Biochemist: What surface does this minibinder cover on its target, an archaeal HEPN domain-containing protein?

Structural biologist: A helical patch bearing arginines, tyrosines and asparagines, plus neighbouring loops that include a phenylalanine. All the structures and outcomes here come from computational predictions of the interface, not from measurements.

Biochemist: The target sequence is: MNLPKEFNYFINAGIIRKIKPDFQKSEFLVEESDRAFRGLNKRLDLMGIDKDNANSIIKDCYDLMMELIKAKLFLDGYSSSGNFSHEAEVSYLKELNFSENEISFMNELRRNRNSINYYGKLFDEEYADKVVNFAKKVYPSLKKIIGGKK

The 94-residue starting binder is: SEEIVRELAAALVRVLRRDEQLREDLFGLVAMMEAGDPALEQEIQSNIIDKLDDLMSKLSRRQRRRYGQEAHEIRNSPRQGKAMMRRLERMVRQ

Structure prediction before any mutation:
Amino acid sequence: MNLPKEFNYFINAGIIRKIKPDFQKSEFLVEESDRAFRGLNKRLDLMGIDKDNANSIIKDCYDLMMELIKAKLFLDGYSSSGNFSHEAEVSYLKELNFSENEISFMNELRRNRNSINYYGKLFDEEYADKVVNFAKKVYPSLKKIIGGKK
Amino acid sequence: SEEIVRELAAALVRVLRRDEQLREDLFGLVAMMEAGDPALEQEIQSNIIDKLDDLMSKLSRRQRRRYGQEAHEIRNSPRQGKAMMRRLERMVRQ
């Protein structure tokens, strides 16, 4: 099981800091993510997934989900910075009641995105399709959680 | 190749020498590795992957292209990952 460290670990390490809730920053990140998701869907509708765009699609899916997680962190009064901030952000999904399978998929996606950016790894259409399907499931869930404000 | 791995190690040492926190994180990881607790093996491997990714993120795009294949092999081999962490610690402490 490929799970991140617990959210509390990152608080204790100073990677996640408690702040006054920042509703304006949260709203900005949601708007940026909405634009990215609409753009991605248009691109998928027009072109589908192929060998040339698989890596880009994987990264775009990752980035838009991470933007929503950050938006929820700002809404809840947390800020993340420095090394391992992406792992800390993924760990927040447990606090949002996502399943271990969903968290594990997202944590592996974090590492696969790193292998694209830092190691030049080329992924195929099959994996990109799995990431798209994951994003289509998780994105509405995150939007509902953010919009709930409860 | 062995030559590329040697060059990669030298490049990563230069990154480590510029950043005390990166050095301290490396020292802690190697200490955990040397304690030899089998129950920590999965955590050690996760930390090695994440540490290597962090170090690689600090290299230039040109460096990542040059070292990428060898760095990826090291990332995917527990034995090579541990060997690289030990090597980096030795070189940084010189």
């Amino acid at each position: 099981m490929n799970l991140p460290k617990e959210f509390n670990y990152f608080i204790n390490a100073g990677i996640i800091r408690k702040i006054k809730p920042d509703f304006q920053k949260s709203e900005f990140l949601v708007e940026e993510s909405d634009r990215a998701f609409r753009g991605l869907n248009k691109r998928l509708d027009l072109m589908g997934i192929d060998k040339d765009n698989a890596n880009s699609i994987i990264k775009d899916c990752y980035d838009l989900m991470m933007e929503l997680i950050k938006a929820k962190l700002f809404l809840d009064g947390y800020s993340s910075s420095g090394n391992f901030s992406h792992e800390a952000e993924v760990s927040y999904l447990k606090e949002l009641n996502f399943s271990e399978n969903e968290i594990s998929f997202m944590n592996e996606l974090r590492r696969n995105r790193n292998s694209i950016n830092y190691y030049g790894k080329l992924f195929d259409e099959e994996y990109a399709d799995k990431v798209v399907n994951f994003a289509k499931k998780v994105y509405p869930s995150l939007k509902k959680i953010i919009g709930g404000k409860k | 190749s062995e030559e590329i791995v040697r060059e990669l190690a030298a490049a990563l040492v230069r990154v480590l020498r510029r950043d005390e926190q990166l050095r301290e994180d490396l020292f802690g990881l190697v200490a955990m590795m040397e304690a030899g607790d089998p129950a920590l093996e999965q955590e050690i491997q996760s930390n090695i992957i994440d540490k290597l990714d962090d170090l690689m993120s600090k290299l230039s795009r040109r460096q990542r292209r040059r070292y990428g294949q060898e760095a990826h092999e090291i990332r995917n081999s527990p034995r090579q990952g541990k060997a690289m962490m030990r090597r980096l610690e030795r070189m940084v402490r010189q």

Each design mutates the parent, meaning the best binder so far. Binder D53, on helix 3, hydrogen-bonds to target N114 and Y119 and rests against both. Is the D53I variant a weaker or stronger partner?

Structural biologist: Far weaker, the prediction suggests, and the binder cannot be placed reliably. Isoleucine's side chain cannot make hydrogen bonds, which probably costs the interface an anchor.

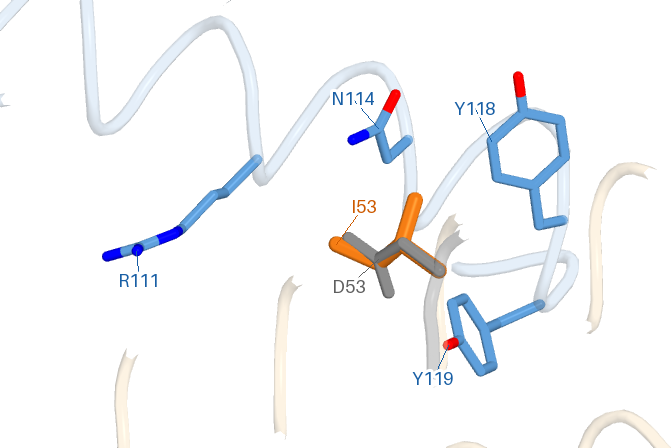
D53I laid onto the parent's pose, with the old side chain gray, the new one orange, and target R111, N114, Y118 and Y119 blue. Each close-up shows one of several predicted models, with close polar atoms joined by dashes; the discussion ignores those that don't recur across predictions.

Biochemist: Does D53F, replacing that same partner of target N114 and Y119, make the association less stable?

Structural biologist: Yes, it is predicted to be much less stable, with no trustworthy binding arrangement. The ring lacks aspartate's oxygens and may also be too bulky.

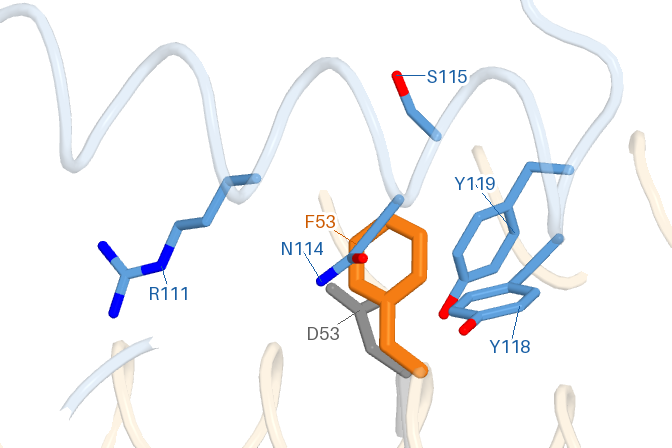
D53F overlaid on the parent's pose, beside target R111, N114, S115, Y118 and Y119.

Biochemist: Binder D25, on helix 2, only grazes target F84. Is D25F likely to reinforce the interaction?

Structural biologist: Yes, reinforcement is predicted, and this becomes the parent. F25 lies against target I15 and F84, a hydrophobic patch that presumably suits a ring better than a carboxylate. Target N83 also gains a hydrogen bond from binder Q21 while losing one to binder D54.

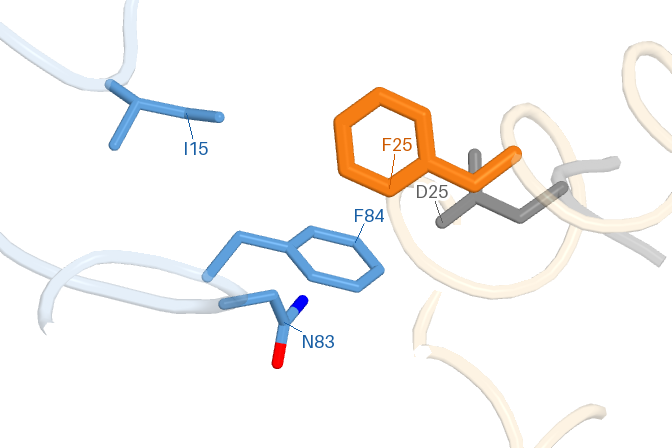
D25F with target I15, N83 and F84.

Biochemist: What is your verdict on D53H, where the binder's aspartate bonds to target N114 and Y119?

Structural biologist: Very unfavourable; predicted binding falls sharply, and the binder's placement is uncertain. Histidine can form hydrogen bonds, so polarity alone seems insufficient.

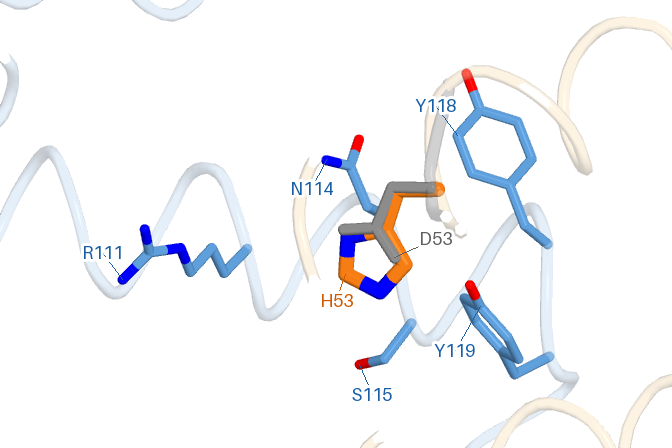
D53H superimposed on the parent's pose, near target R111, N114, S115, Y118 and Y119.

Biochemist: Binder H72, on helix 4, leans on target Y119. If H72F were made, would binding suffer?

Structural biologist: No, it is expected to improve, and H72F is carried forward. F72 touches target K121 as well as Y119, while binder L22 and D54 gain contact with target F84. A larger, less polar ring may cover the tyrosine and the lysine's hydrocarbon stem better.

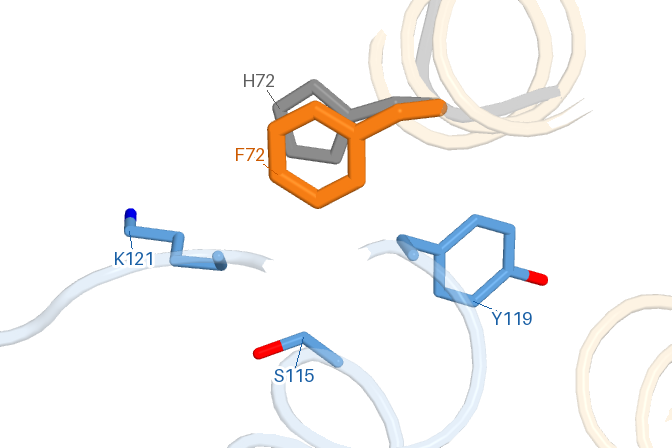
H72F with target S115, Y119 and K121.

Biochemist: Binder L52, on helix 3, just brushes target Y119 in this parent. Is the L52M design a weaker or stronger partner?

Structural biologist: Apparently neither, as modelled, so the parent stays. M52 has a backbone hydrogen bond to target Y119. Binder Q21 settles against target N83, but binder L22 leaves target F84, and these small shifts may cancel.

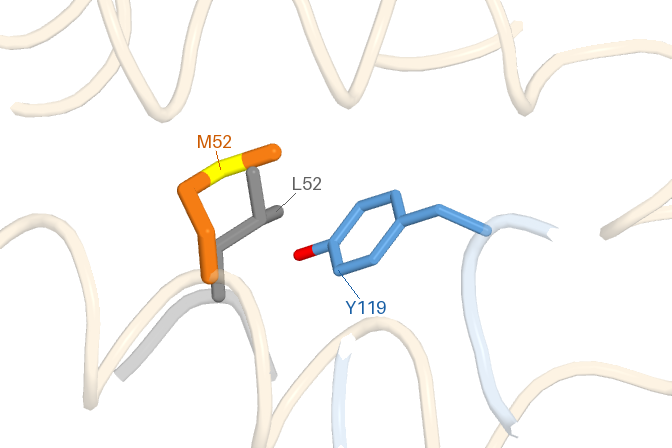
L52M beside target Y119.

Biochemist: Binder D54, on helix 3, sits against target N83 and F84. Does D54A destabilize the association?

Structural biologist: No, the computed association becomes far more stable, making this the new parent. A54 keeps only the F84 contact, so added contacts don't explain the gain. Perhaps it avoids the cost of stripping water from a carboxylate beside an aromatic ring; alanine also favours helices.

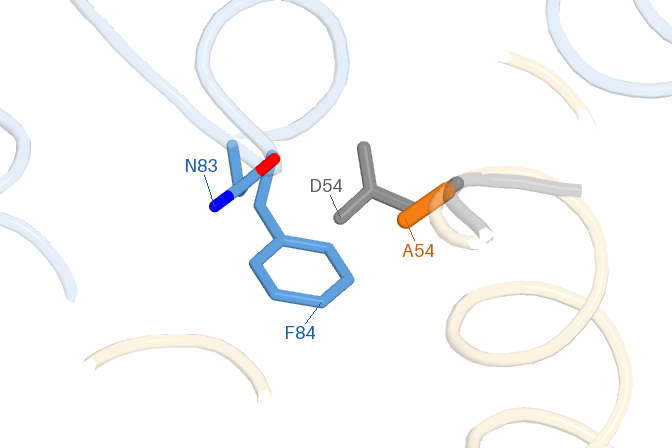
D54A with target N83 and F84.

Biochemist: Binder D53 still hydrogen-bonds to target N114 and Y119. Is the interaction likely to be reinforced by D53N?

Structural biologist: No, it is predicted to be severely undermined, with no dependable pose. Asparagine is nearly aspartate's shape but neutral. That suggests the site needs the carboxylate itself, for its charge or its paired hydrogen-bond acceptors.

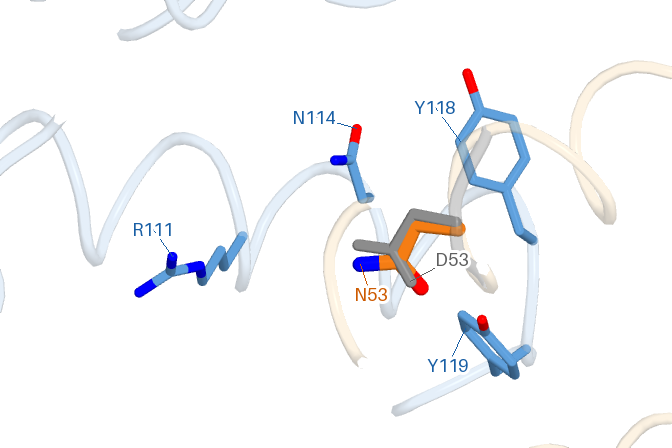
D53N laid onto the parent's pose, among target R111, N114, Y118 and Y119.

Biochemist: Binder K58, on helix 3, donates a hydrogen bond to target N83. How would you judge K58S?

Structural biologist: Unfavourable; modelled binding goes down. S58 makes no consistent contact with the target, probably because serine is too short to reach that loop.

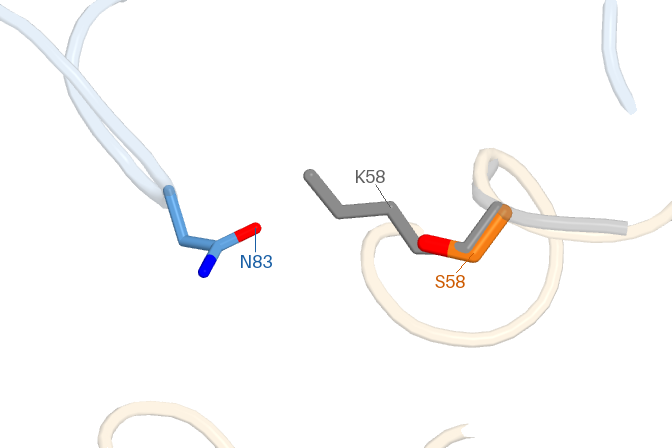
K58S with target N83.

Biochemist: Binder D50, on helix 3, forms salt bridges with target R110 and R111, but lies near the target's negative E87. Would binding suffer with D50L?

Structural biologist: Yes, badly, according to the prediction, which finds no convincing placement. Losing the salt bridges presumably outweighs any relief from repulsion.

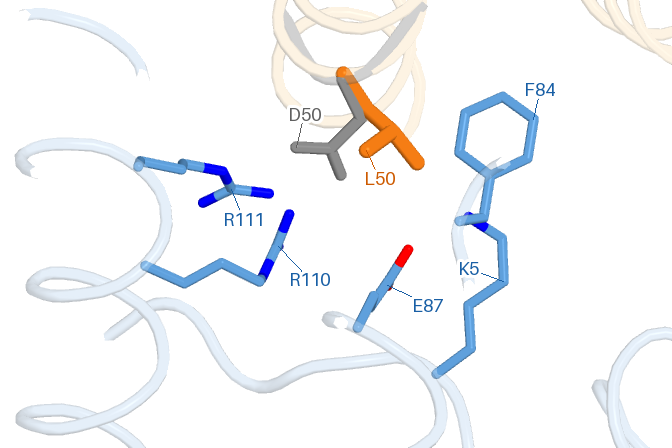
D50L overlaid on the parent's pose, with target K5, F84, E87, R110 and R111.

Biochemist: In the current parent, binder L52 rests against target Y119. Does L52M make a weaker or stronger partner in this background?

Structural biologist: Again neither, by prediction, so leucine stays. M52 shows the backbone hydrogen bond to Y119, while packing is lost between binder K51 and target F84, and between binder D53 and target Y119. Either hydrophobic side chain seems adequate.

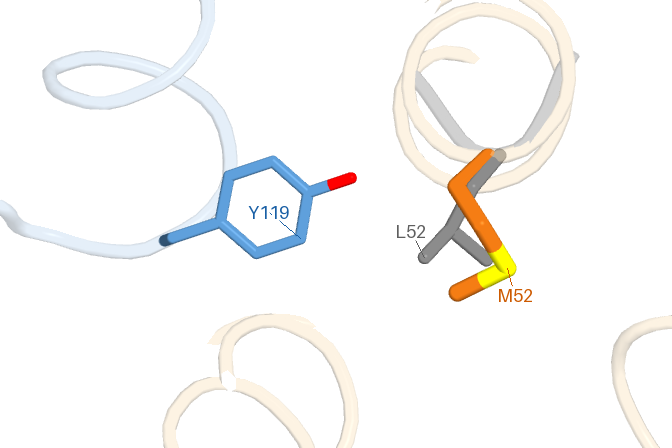
L52M next to target Y119.

Biochemist: Binder N47, on helix 3, hydrogen-bonds to target K5. Does N47D make the association less stable?

Structural biologist: No, computed stability is about the same, and the parent is unchanged. Binder D47 and E43 both form salt bridges with K5. Ion pairs on a loop may gain little over contact with water.

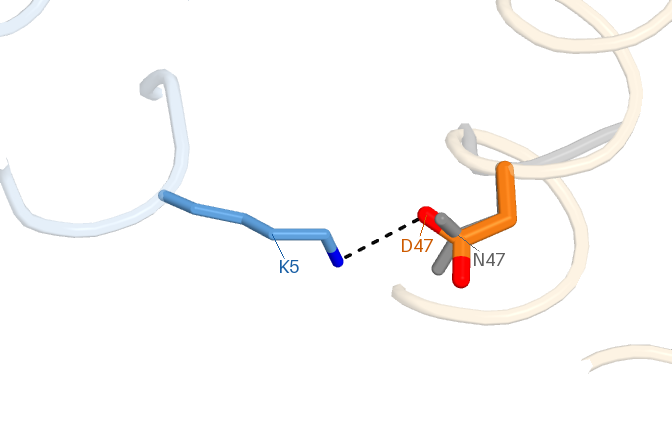
N47D with target K5.

Biochemist: Binder R75, on helix 4, hydrogen-bonds to the backbone of target R111 and lies against target Y119. Is R75I likely to reinforce the interaction?

Structural biologist: No, it is expected to undermine it greatly. I75 still touches Y119, but the hydrogen bond is gone, and binder D53 shifts its packing from target Y119 to Y118. Arginine's reach and polar tip apparently supply something that hydrophobic contact cannot.

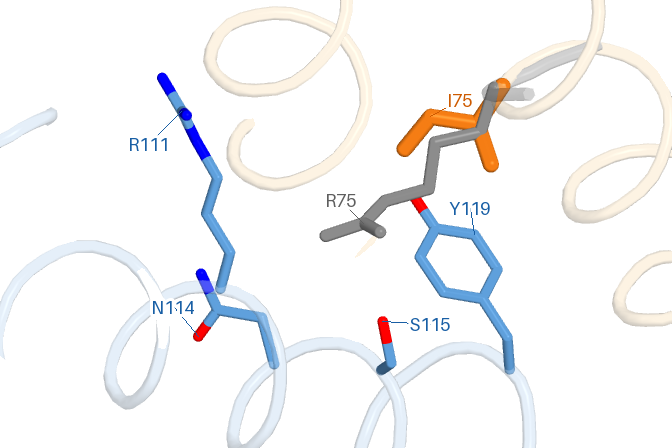
R75I with target R111, N114, S115 and Y119.

Biochemist: Binder Q21, on helix 2, hydrogen-bonds to target N83. What verdict would you give Q21Y?

Structural biologist: Unfavourable; predicted binding drops. Y21 presses against target N83 and F84 without that bond. Binder D19 also loses its hydrogen bond to N83, and binder K51 its contact with F84. The ring probably disrupts more than it contributes.

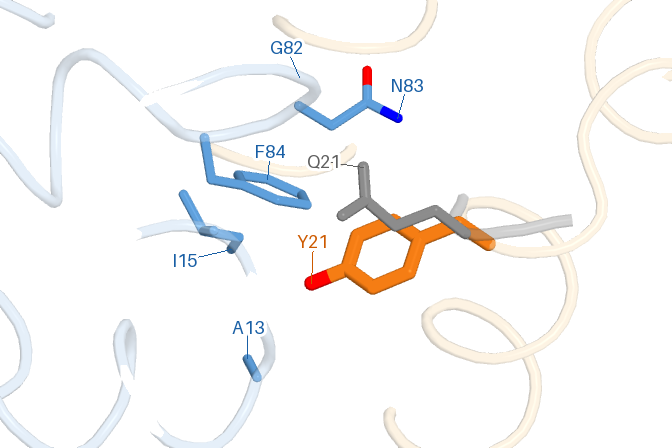
Q21Y with target A13, I15, G82, N83 and F84.

Biochemist: Binder K51, on helix 3, touches target F84 and sits near the target's similarly charged K5. If K51L were made, would binding suffer?

Structural biologist: No, modelled binding improves, and this becomes the parent. L51 makes only glancing contact with F84, so the benefit more likely comes from removing charge repulsion than from packing.

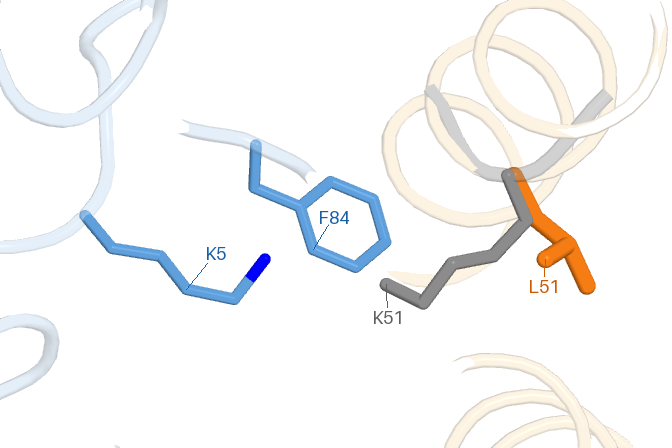
K51L with target K5 and F84.

Biochemist: Binder N47 retains its hydrogen bond to target K5. Is the N47Q design a weaker or stronger partner?

Structural biologist: Neither, it appears from the prediction, so asparagine stays. Q47 scarcely reaches K5, suggesting that this hydrogen bond contributes little.

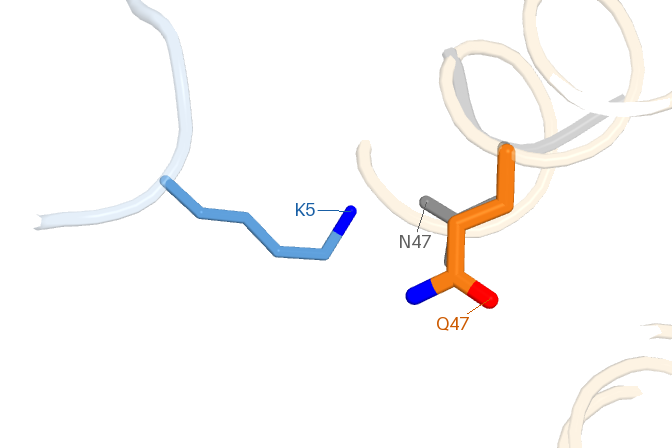
N47Q beside target K5.

Biochemist: Which design is best overall?

Structural biologist: D25F+K51L+D54A+H72F, which is predicted to bind far better than the start and has a confidently modelled interface. Its sequence is: SEEIVRELAAALVRVLRRDEQLREFLFGLVAMMEAGDPALEQEIQSNIIDLLDALMSKLSRRQRRRYGQEAFEIRNSPRQGKAMMRRLERMVRQ

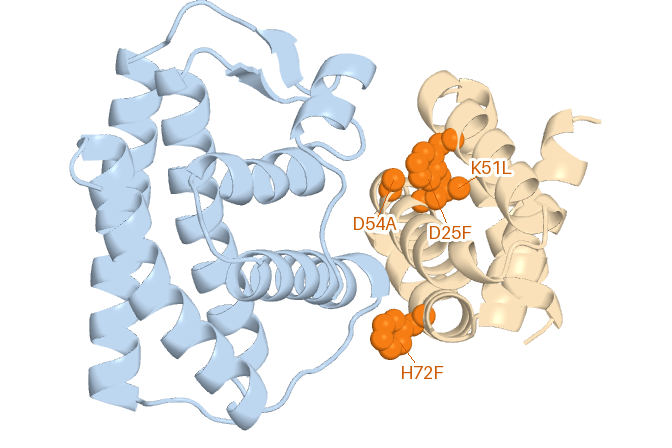
The whole final complex, with the target pale blue, the binder pale orange and the side chains of D25F+K51L+D54A+H72F as orange spheres.

Biochemist: So what does this target want from a binder?

Structural biologist: The predictions favour a set of charged anchors. Binder D50 pairs with target R110 and R111, binder D53 hydrogen-bonds to target N114 and Y119, and binder R75 reaches the backbone of target R111. Every replacement tried at these positions is computed to be very costly, even the conservative D53N.

Around those anchors, they favour nonpolar side chains: binder F25 and a small A54 against target F84, binder L51 nearby, and binder F72 against target Y119 and K121. Target N83, although next to F84, seems to prefer hydrogen-bonding partners such as binder D19, Q21 and K58. Binder positions 47 and 52 tolerate the similar residues tried, without predicted gain.

The predictions argue against carboxylates at binder positions 25 and 54, a positive charge at 51 near target K5, and trading the hydrogen bonds to target N83 for a bulky ring or a side chain too short to reach.